User: The target is a bacterial acyl carrier protein: MNAKTPPPTDEELLQGIAEVARQHLDFDGELTMDTPLIEAMKLDSLRLLTLVVELEDRFLVCLEEGDEDGVETVGDLVAVLRSRLA

The starting nanobody, numbered sequentially along its chain, is: QVQLVESGGGLVQPGGRLRLSCAASGFTFDIALLQWYRQSPGTERELVAAIAARRGRSDYGDSVKGRFTISRDNAKTTVYLEMNSLKPEDTATYYCSASVRGVKYWGRGTQVTVSS

Backbone model:
């Protein structure tokens, strides 16, 4: 974790999620904070693992097993990422 | 230069088993997300297995879950796919893939044919 840079904004986290989804899940739709994650990205457990690992790499965070529980929207995922950036 | 070289494919009868290997070089293997994909002619490429660098988290597509096992050997910079209970539907070219720092690399593929 590099403490010299300010944490990403919600918009930056949203953009990062969109880029990962485009590059690794072939998702090219629009994302908003209210977007239902599983339906929009057609996530099964394997695609979710891929998304999580790529986001960890992009944002230099560690997500714990179970962090994705209760995540329904893109905004919920943003909140989880933010909670691990501190 | 990044290289991913698959081997171990071949012709096998239904119910048989194969072990694929993917020897890797030219990138930091220990931090890579490693994946196996497959593709049959006329179909979209299918992600069948993935194994993360951290904590060895792995998962599988529903069509292969319980039959395939992905593993990695960081000392040999090699990722494996152990395929059991093979079915004609598993016939495909199998590709290994590595994702490192947001960049995805692909091997050339190895053919697996399940036929009597």

Model: All structures and binding effects discussed here are computed predictions, not laboratory measurements.

User: Would the binder be predicted to bind better or worse after A50F?

Model: Far worse. The binder's Ala50, in CDR2, only grazes the target's Leu46 and Leu49, and with phenylalanine there the complex has no reliable placement. A ring might seem to suit two leucines, but there is probably too little room for it.

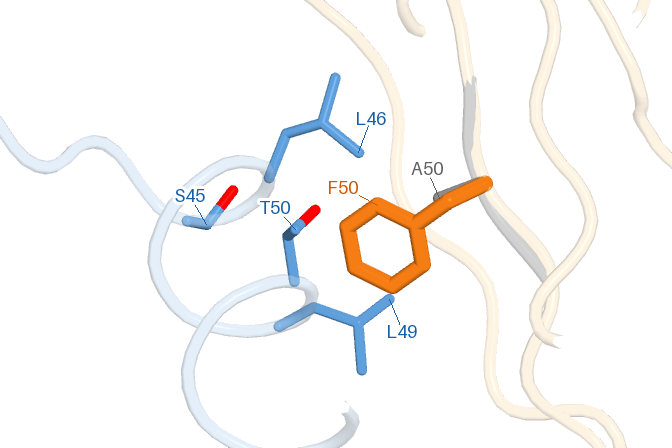
A50F laid onto the earlier pose near target Ser45, Leu46, Leu49 and Thr50, with the old side chain gray, the new one orange and the target's residues blue. In every panel, a dashed line is a polar contact in that particular model; only those that persist from model to model count as bonds in the text.

User: Is predicted binding diminished in the G102K variant?

Model: Yes, diminished. Gly102 in CDR3 makes a backbone hydrogen bond to the target's Asp57, while the lysine variant's binding mode is uncertain. Positive charge may be unwelcome so near the target's Arg58.

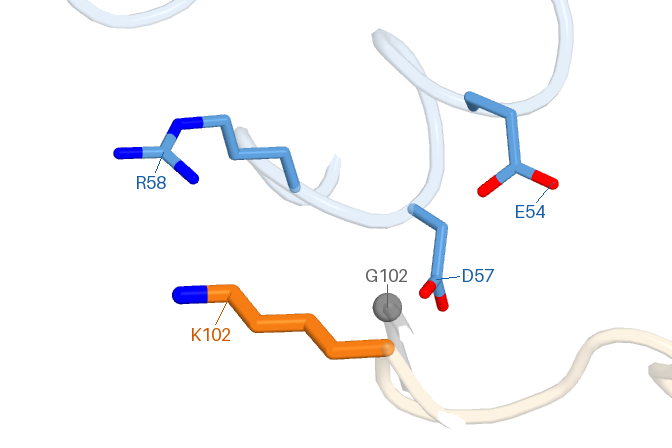
G102K with target Glu54, Asp57 and Arg58.

User: Is D59I predicted to improve on the running best?

Model: No, it is a step backward. Asp59 in CDR2 hydrogen-bonds to the target's Ser45 and rests against Ser45 and Leu46. Isoleucine's side chain cannot form that bond, which may be why no dependable pose emerges.

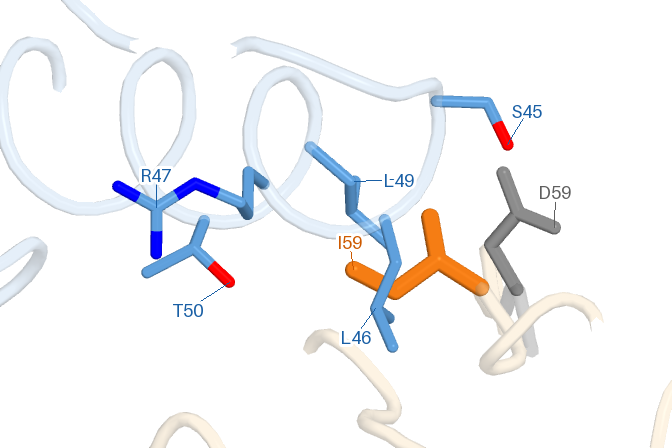
D59I laid onto the earlier pose near target Ser45, Leu46, Arg47, Leu49 and Thr50.

User: Does D59Y/S99N make this a weaker binder in the predictions?

Model: Yes, much weaker, with no clear docking arrangement. The mutations replace two hydrogen-bonding residues: Asp59, paired with the target's Ser45, and Ser99 in CDR3, paired with its Glu54. Both replacements can hydrogen-bond but are larger, so fit may be the problem. Either could be responsible.

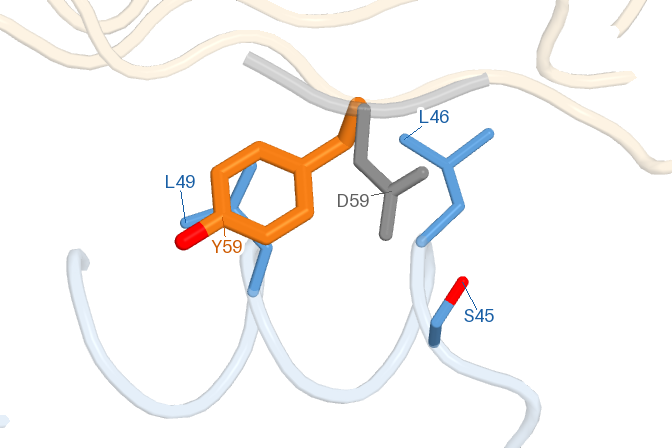
D59Y laid onto the earlier pose near target Ser45, Leu46 and Leu49.

User: Should we expect better or worse binding after A52K/G102D?

Model: Worse, apparently. Ala52 in CDR2 lightly brushes the target's Val53, and Gly102 has its backbone bond to the target's Asp57. With both changed, the pose is uncertain. Lysine beside a hydrophobic valine could be costly, as could aspartate near another aspartate, but their effects cannot be separated.

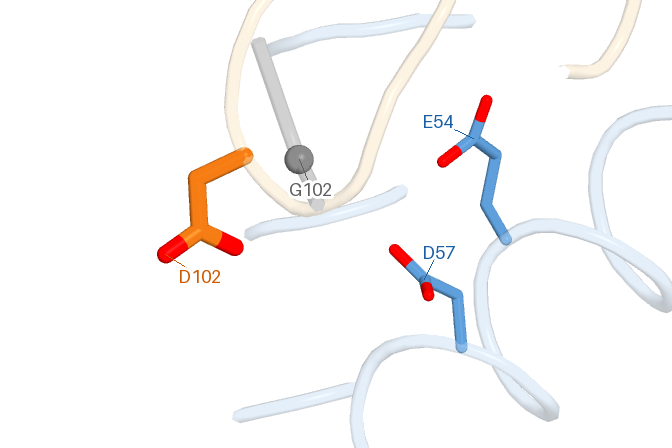
G102D laid onto the earlier pose near target Glu54 and Asp57.

User: Is modelled binding diminished in the L33M/S99W variant?

Model: Yes, greatly, and no convincing pose remains. Leu33 in CDR1 lies against the target's helical Thr50, Val53 and Glu54, and Ser99 bonds to that same glutamate. A longer side chain and a much bulkier one may crowd this patch, though neither can be singled out.

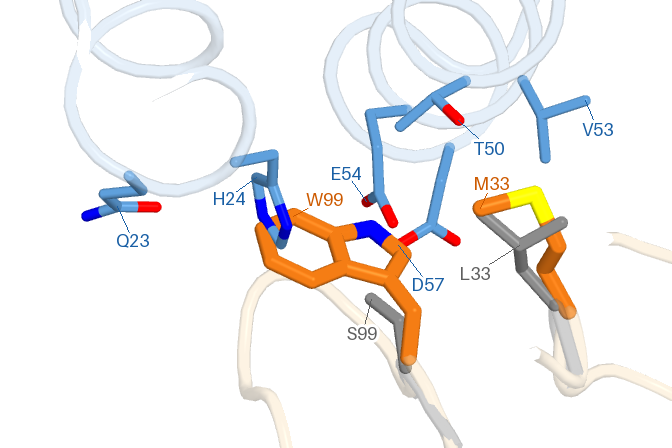
L33M/S99W laid onto the earlier pose near target Gln23, His24, Thr50, Val53, Glu54 and Asp57.

User: Is S58W a predicted improvement on the running best?

Model: Yes, an improvement, and it becomes the running best. Position 58 in CDR2 only skims the target's Leu49, whether serine or tryptophan, so direct contact does not explain the gain. Nearby, the binder's Ala52 now packs against the target's Val53, and its Arg57 gains a salt bridge to the target's Glu56. The loop may simply sit more favorably.

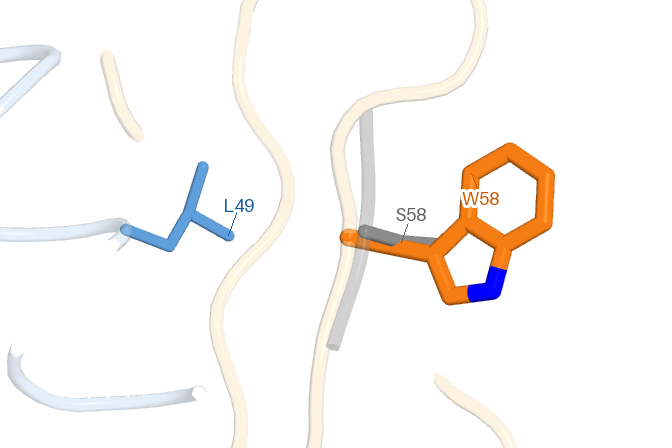
S58W with target Leu49.

User: Does adding L33V weaken predicted binding?

Model: Yes, severely. In the running best, Leu33 presses against the target's Val53 and Glu54; with valine, the binder cannot be placed with confidence. Valine is also hydrophobic, but it is shorter and branches next to the backbone, so it may lack the reach or shape needed.

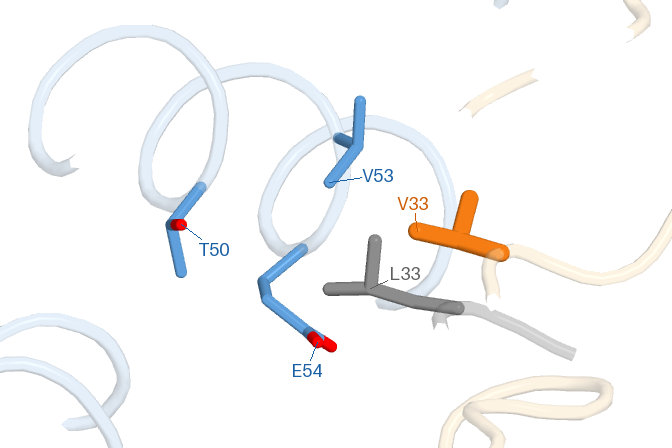
L33V with target Thr50, Val53 and Glu54.

User: Would predicted binding be better or worse after L33N/L34N?

Model: Better, and both mutations join S58W in the running best. Asn33 keeps leucine's packing on the target's Val53 and Glu54 and adds a hydrogen bond to the Val53 backbone. Position 34 has no steady target contact before or after.

The binder's Gln35 also moves its hydrogen bond from the target's Thr50 to Glu54. The binder's Arg55 gains packing and a salt bridge with the target's Glu56, while Arg57 loses its bridge there. This design alone cannot divide the credit between the mutations.

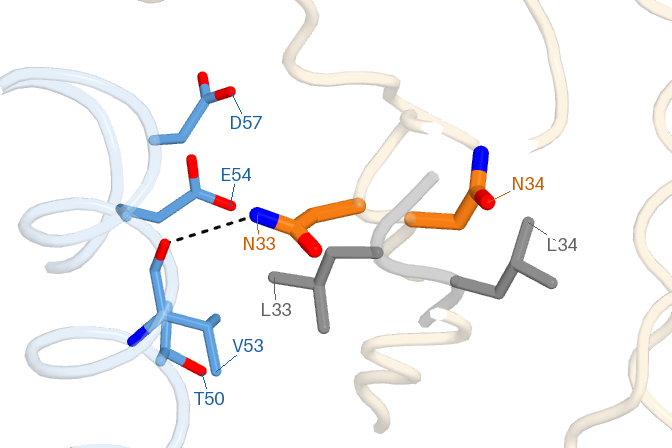
L33N/L34N with target Thr50, Val53, Glu54 and Asp57.

User: Is computed binding diminished in the A52F/S99G variant?

Model: Yes, sharply. Phe52 spreads over the target's Leu49, Thr50 and Val53, where alanine packed only on Val53, but Gly99 gives up serine's bond to the target's Glu54. Also lost are the binder's Gln35 bond to Glu54, its Arg55 packing on Glu56 and its Arg101 backbone bond to Asp57. The extra hydrophobic contact evidently does not compensate, whichever mutation causes the losses.

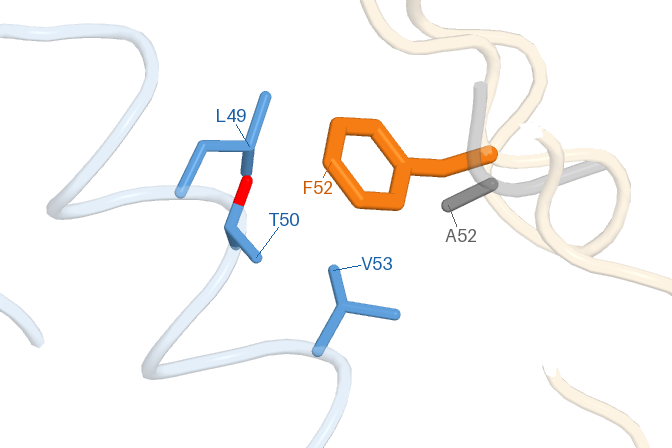
A52F with target Leu49, Thr50 and Val53.

User: Is the reversion N33L predicted to improve on the running best?

Model: No, it is a step backward. Leucine covers the target's Thr50, Val53 and Glu54 but cannot make asparagine's bond to the Val53 backbone. The binder's Gln35 switches back from Glu54 to Thr50, and its Leu47 and Lys104 lose their packing on the target's Thr50 and Gln23, respectively. Since Asn34 stays in place, this isolates a benefit from Asn33, probably through its hydrogen bonding.

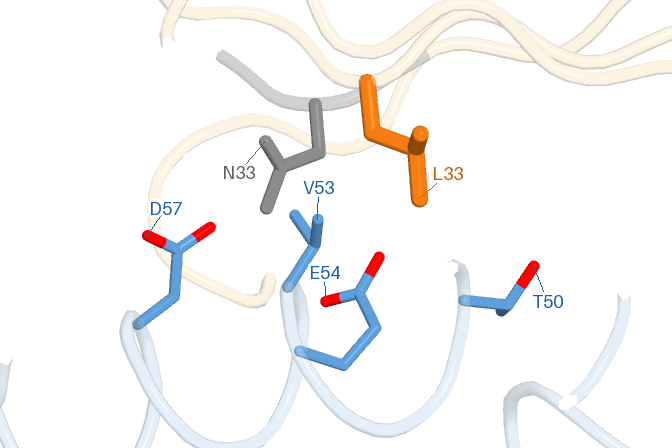
N33L with target Thr50, Val53, Glu54 and Asp57.

User: Does W58L make this a weaker binder in the model?

Model: No, predicted binding is about the same, and the running best keeps Trp58. Leucine, like tryptophan, hardly meets the target's Leu49. The binder's Arg55 stops packing on the target's Glu56, at little apparent cost. An aromatic ring therefore seems unnecessary at position 58.

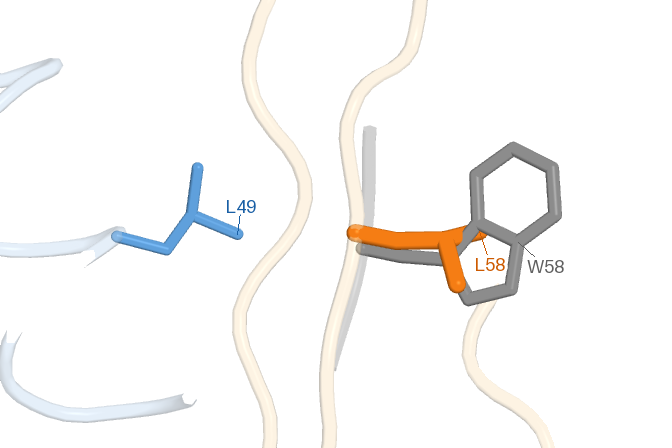
W58L with target Leu49.

User: Would the binder be expected to bind better or worse after A50R/S99R?

Model: Far worse, with no trustworthy pose. Ala50 sits in slight contact with the target's Leu46, Leu49 and Thr50, and Ser99 bonds to its Glu54. Arginine could in principle pair with that glutamate, but two long, charged side chains probably overfill these spaces. Their separate costs are unknown.

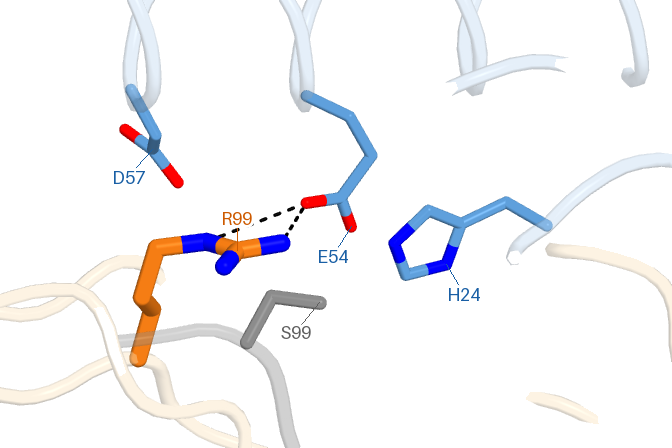
S99R with target His24, Glu54 and Asp57.

User: Is predicted binding diminished in the R55T/D59F variant?

Model: Yes, heavily, and the pose is unresolved. Arg55 in CDR2 packs and forms a salt bridge with the target's Glu56, and bonds to its Leu63 backbone. Threonine lacks that charge and reach, while phenylalanine cannot reproduce Asp59's bond to the target's Ser45. Either loss could matter.

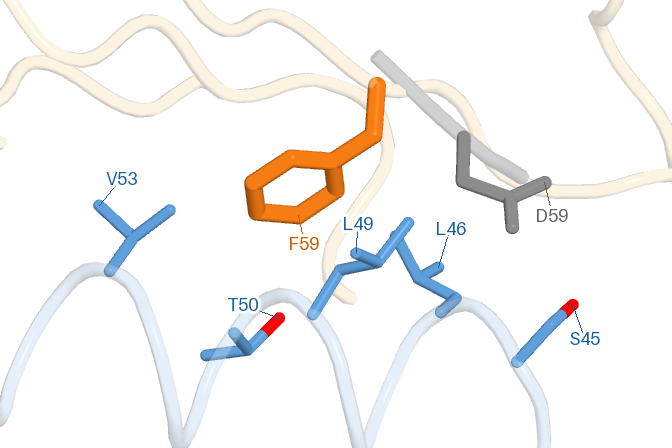
D59F with target Ser45, Leu46, Leu49, Thr50 and Val53.

User: Is N33Y predicted to be an improvement on the running best?

Model: No, a large step backward. Tyrosine lies across the target's Leu49, Thr50 and Val53 and bonds to Thr50, but gives up asparagine's Val53 backbone bond and Glu54 packing. The binder also loses Gln35's bond to Glu54, Tyr37's bond to the target's His24 backbone and Leu47's packing on Thr50. The ring seems to make its own contacts at its neighbors' expense.

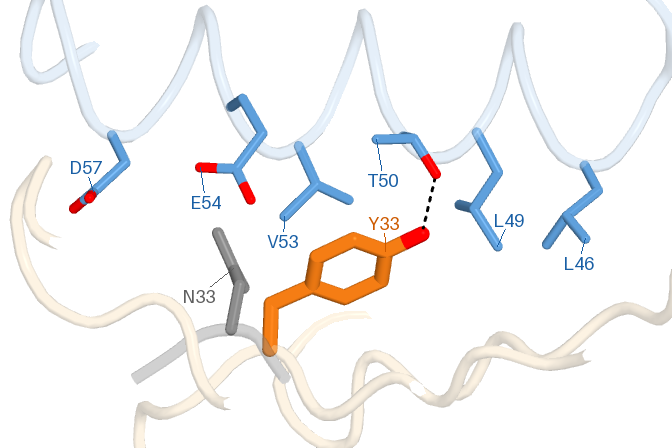
N33Y with target Leu46, Leu49, Thr50, Val53, Glu54 and Asp57.

User: Does S99H weaken the modelled binding?

Model: Yes, by a lot. Histidine keeps the bond to the target's Glu54 and adds packing on His24 and Glu54. The target's Asp57 gains a hydrogen bond from the binder's Asn33 and a salt bridge from its Arg54, but loses the backbone bonds from Arg101 and Gly102. The larger side chain may displace CDR3, although the contacts do not fully explain so large a drop.

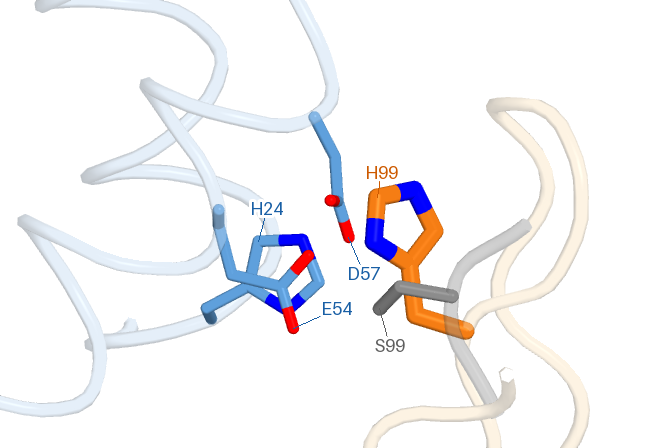
S99H with target His24, Glu54 and Asp57.

User: Would the binder be predicted to bind better or worse after G102E?

Model: Better, making this the running best. Position 102 trades its backbone bond to the target's Asp57 for one to Gln23, and the glutamate packs against the target's Arg58. Opposite charges may help, consistent with lysine's poorer result, though no salt bridge is predicted for that pair.

The target's Asp57 also loses its bond from the binder's Arg101 backbone, but gains a hydrogen bond from Asn33 and a salt bridge from Arg55. In turn, Asn33 stops packing on the target's Val53, and Arg55 releases the Leu63 backbone. The Arg101 and Gly102 bonds to Asp57 thus appear replaceable.

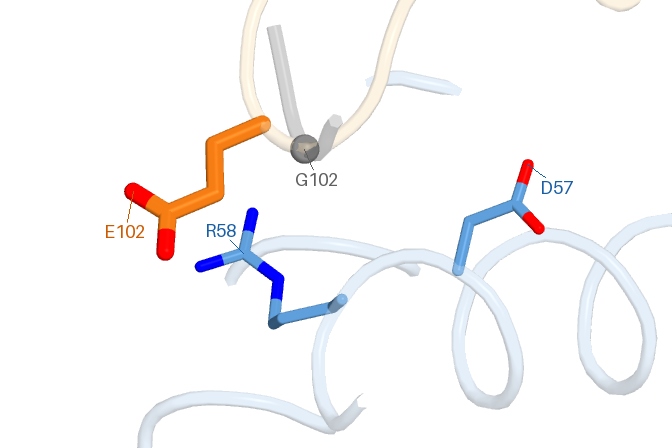
G102E with target Asp57 and Arg58.

User: Which design is best overall?

Model: The one carrying L33N/L34N/S58W/G102E, which has a confidently modelled interface and is predicted to bind far better than the start: QVQLVESGGGLVQPGGRLRLSCAASGFTFDIANNQWYRQSPGTERELVAAIAARRGRWDYGDSVKGRFTISRDNAKTTVYLEMNSLKPEDTATYYCSASVREVKYWGRGTQVTVSS

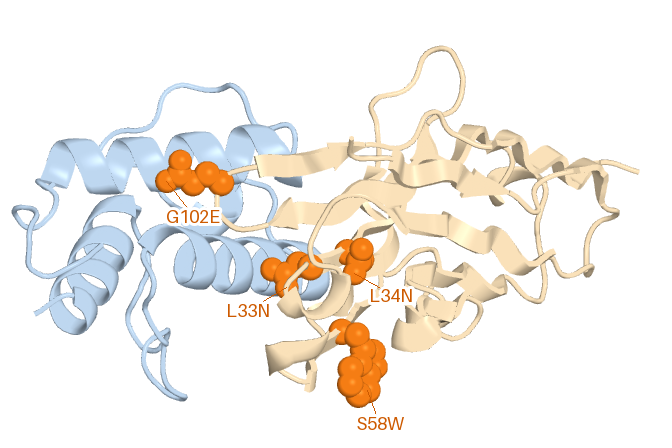
The whole final complex, with the target pale blue, the binder pale orange and the side chains that differ from the start as orange spheres.

User: What does this target want from a binder?

Model: The predictions favor polar partners for its acidic Glu54, Glu56 and Asp57. On the binder, Asn33 bonds to Glu54 and Asp57, Gln35 and Ser99 bond to Glu54, and Arg55 forms salt bridges with Glu56 and Asp57. At one edge, they favor binder Asp59 against the target's Ser45; at the other, binder Glu102 against its Arg58.

The target's hydrophobic Leu46, Leu49 and Val53 are covered by the binder's Leu47, Arg57 and Ala52, respectively, while the binder's Tyr37 and Lys104 hold the target's His24. Binder position 58 accepts tryptophan or leucine, and the contribution of Asn34 is unresolved.

The predictions favor keeping binder positions 50, 52 and 99 as alanine, alanine and serine, although much of that evidence comes from paired mutations. They argue against valine or tyrosine at 33, hydrophobic replacements at 59, lysine at 102, and bulk that adds local contacts while disturbing the surrounding hydrogen bonds.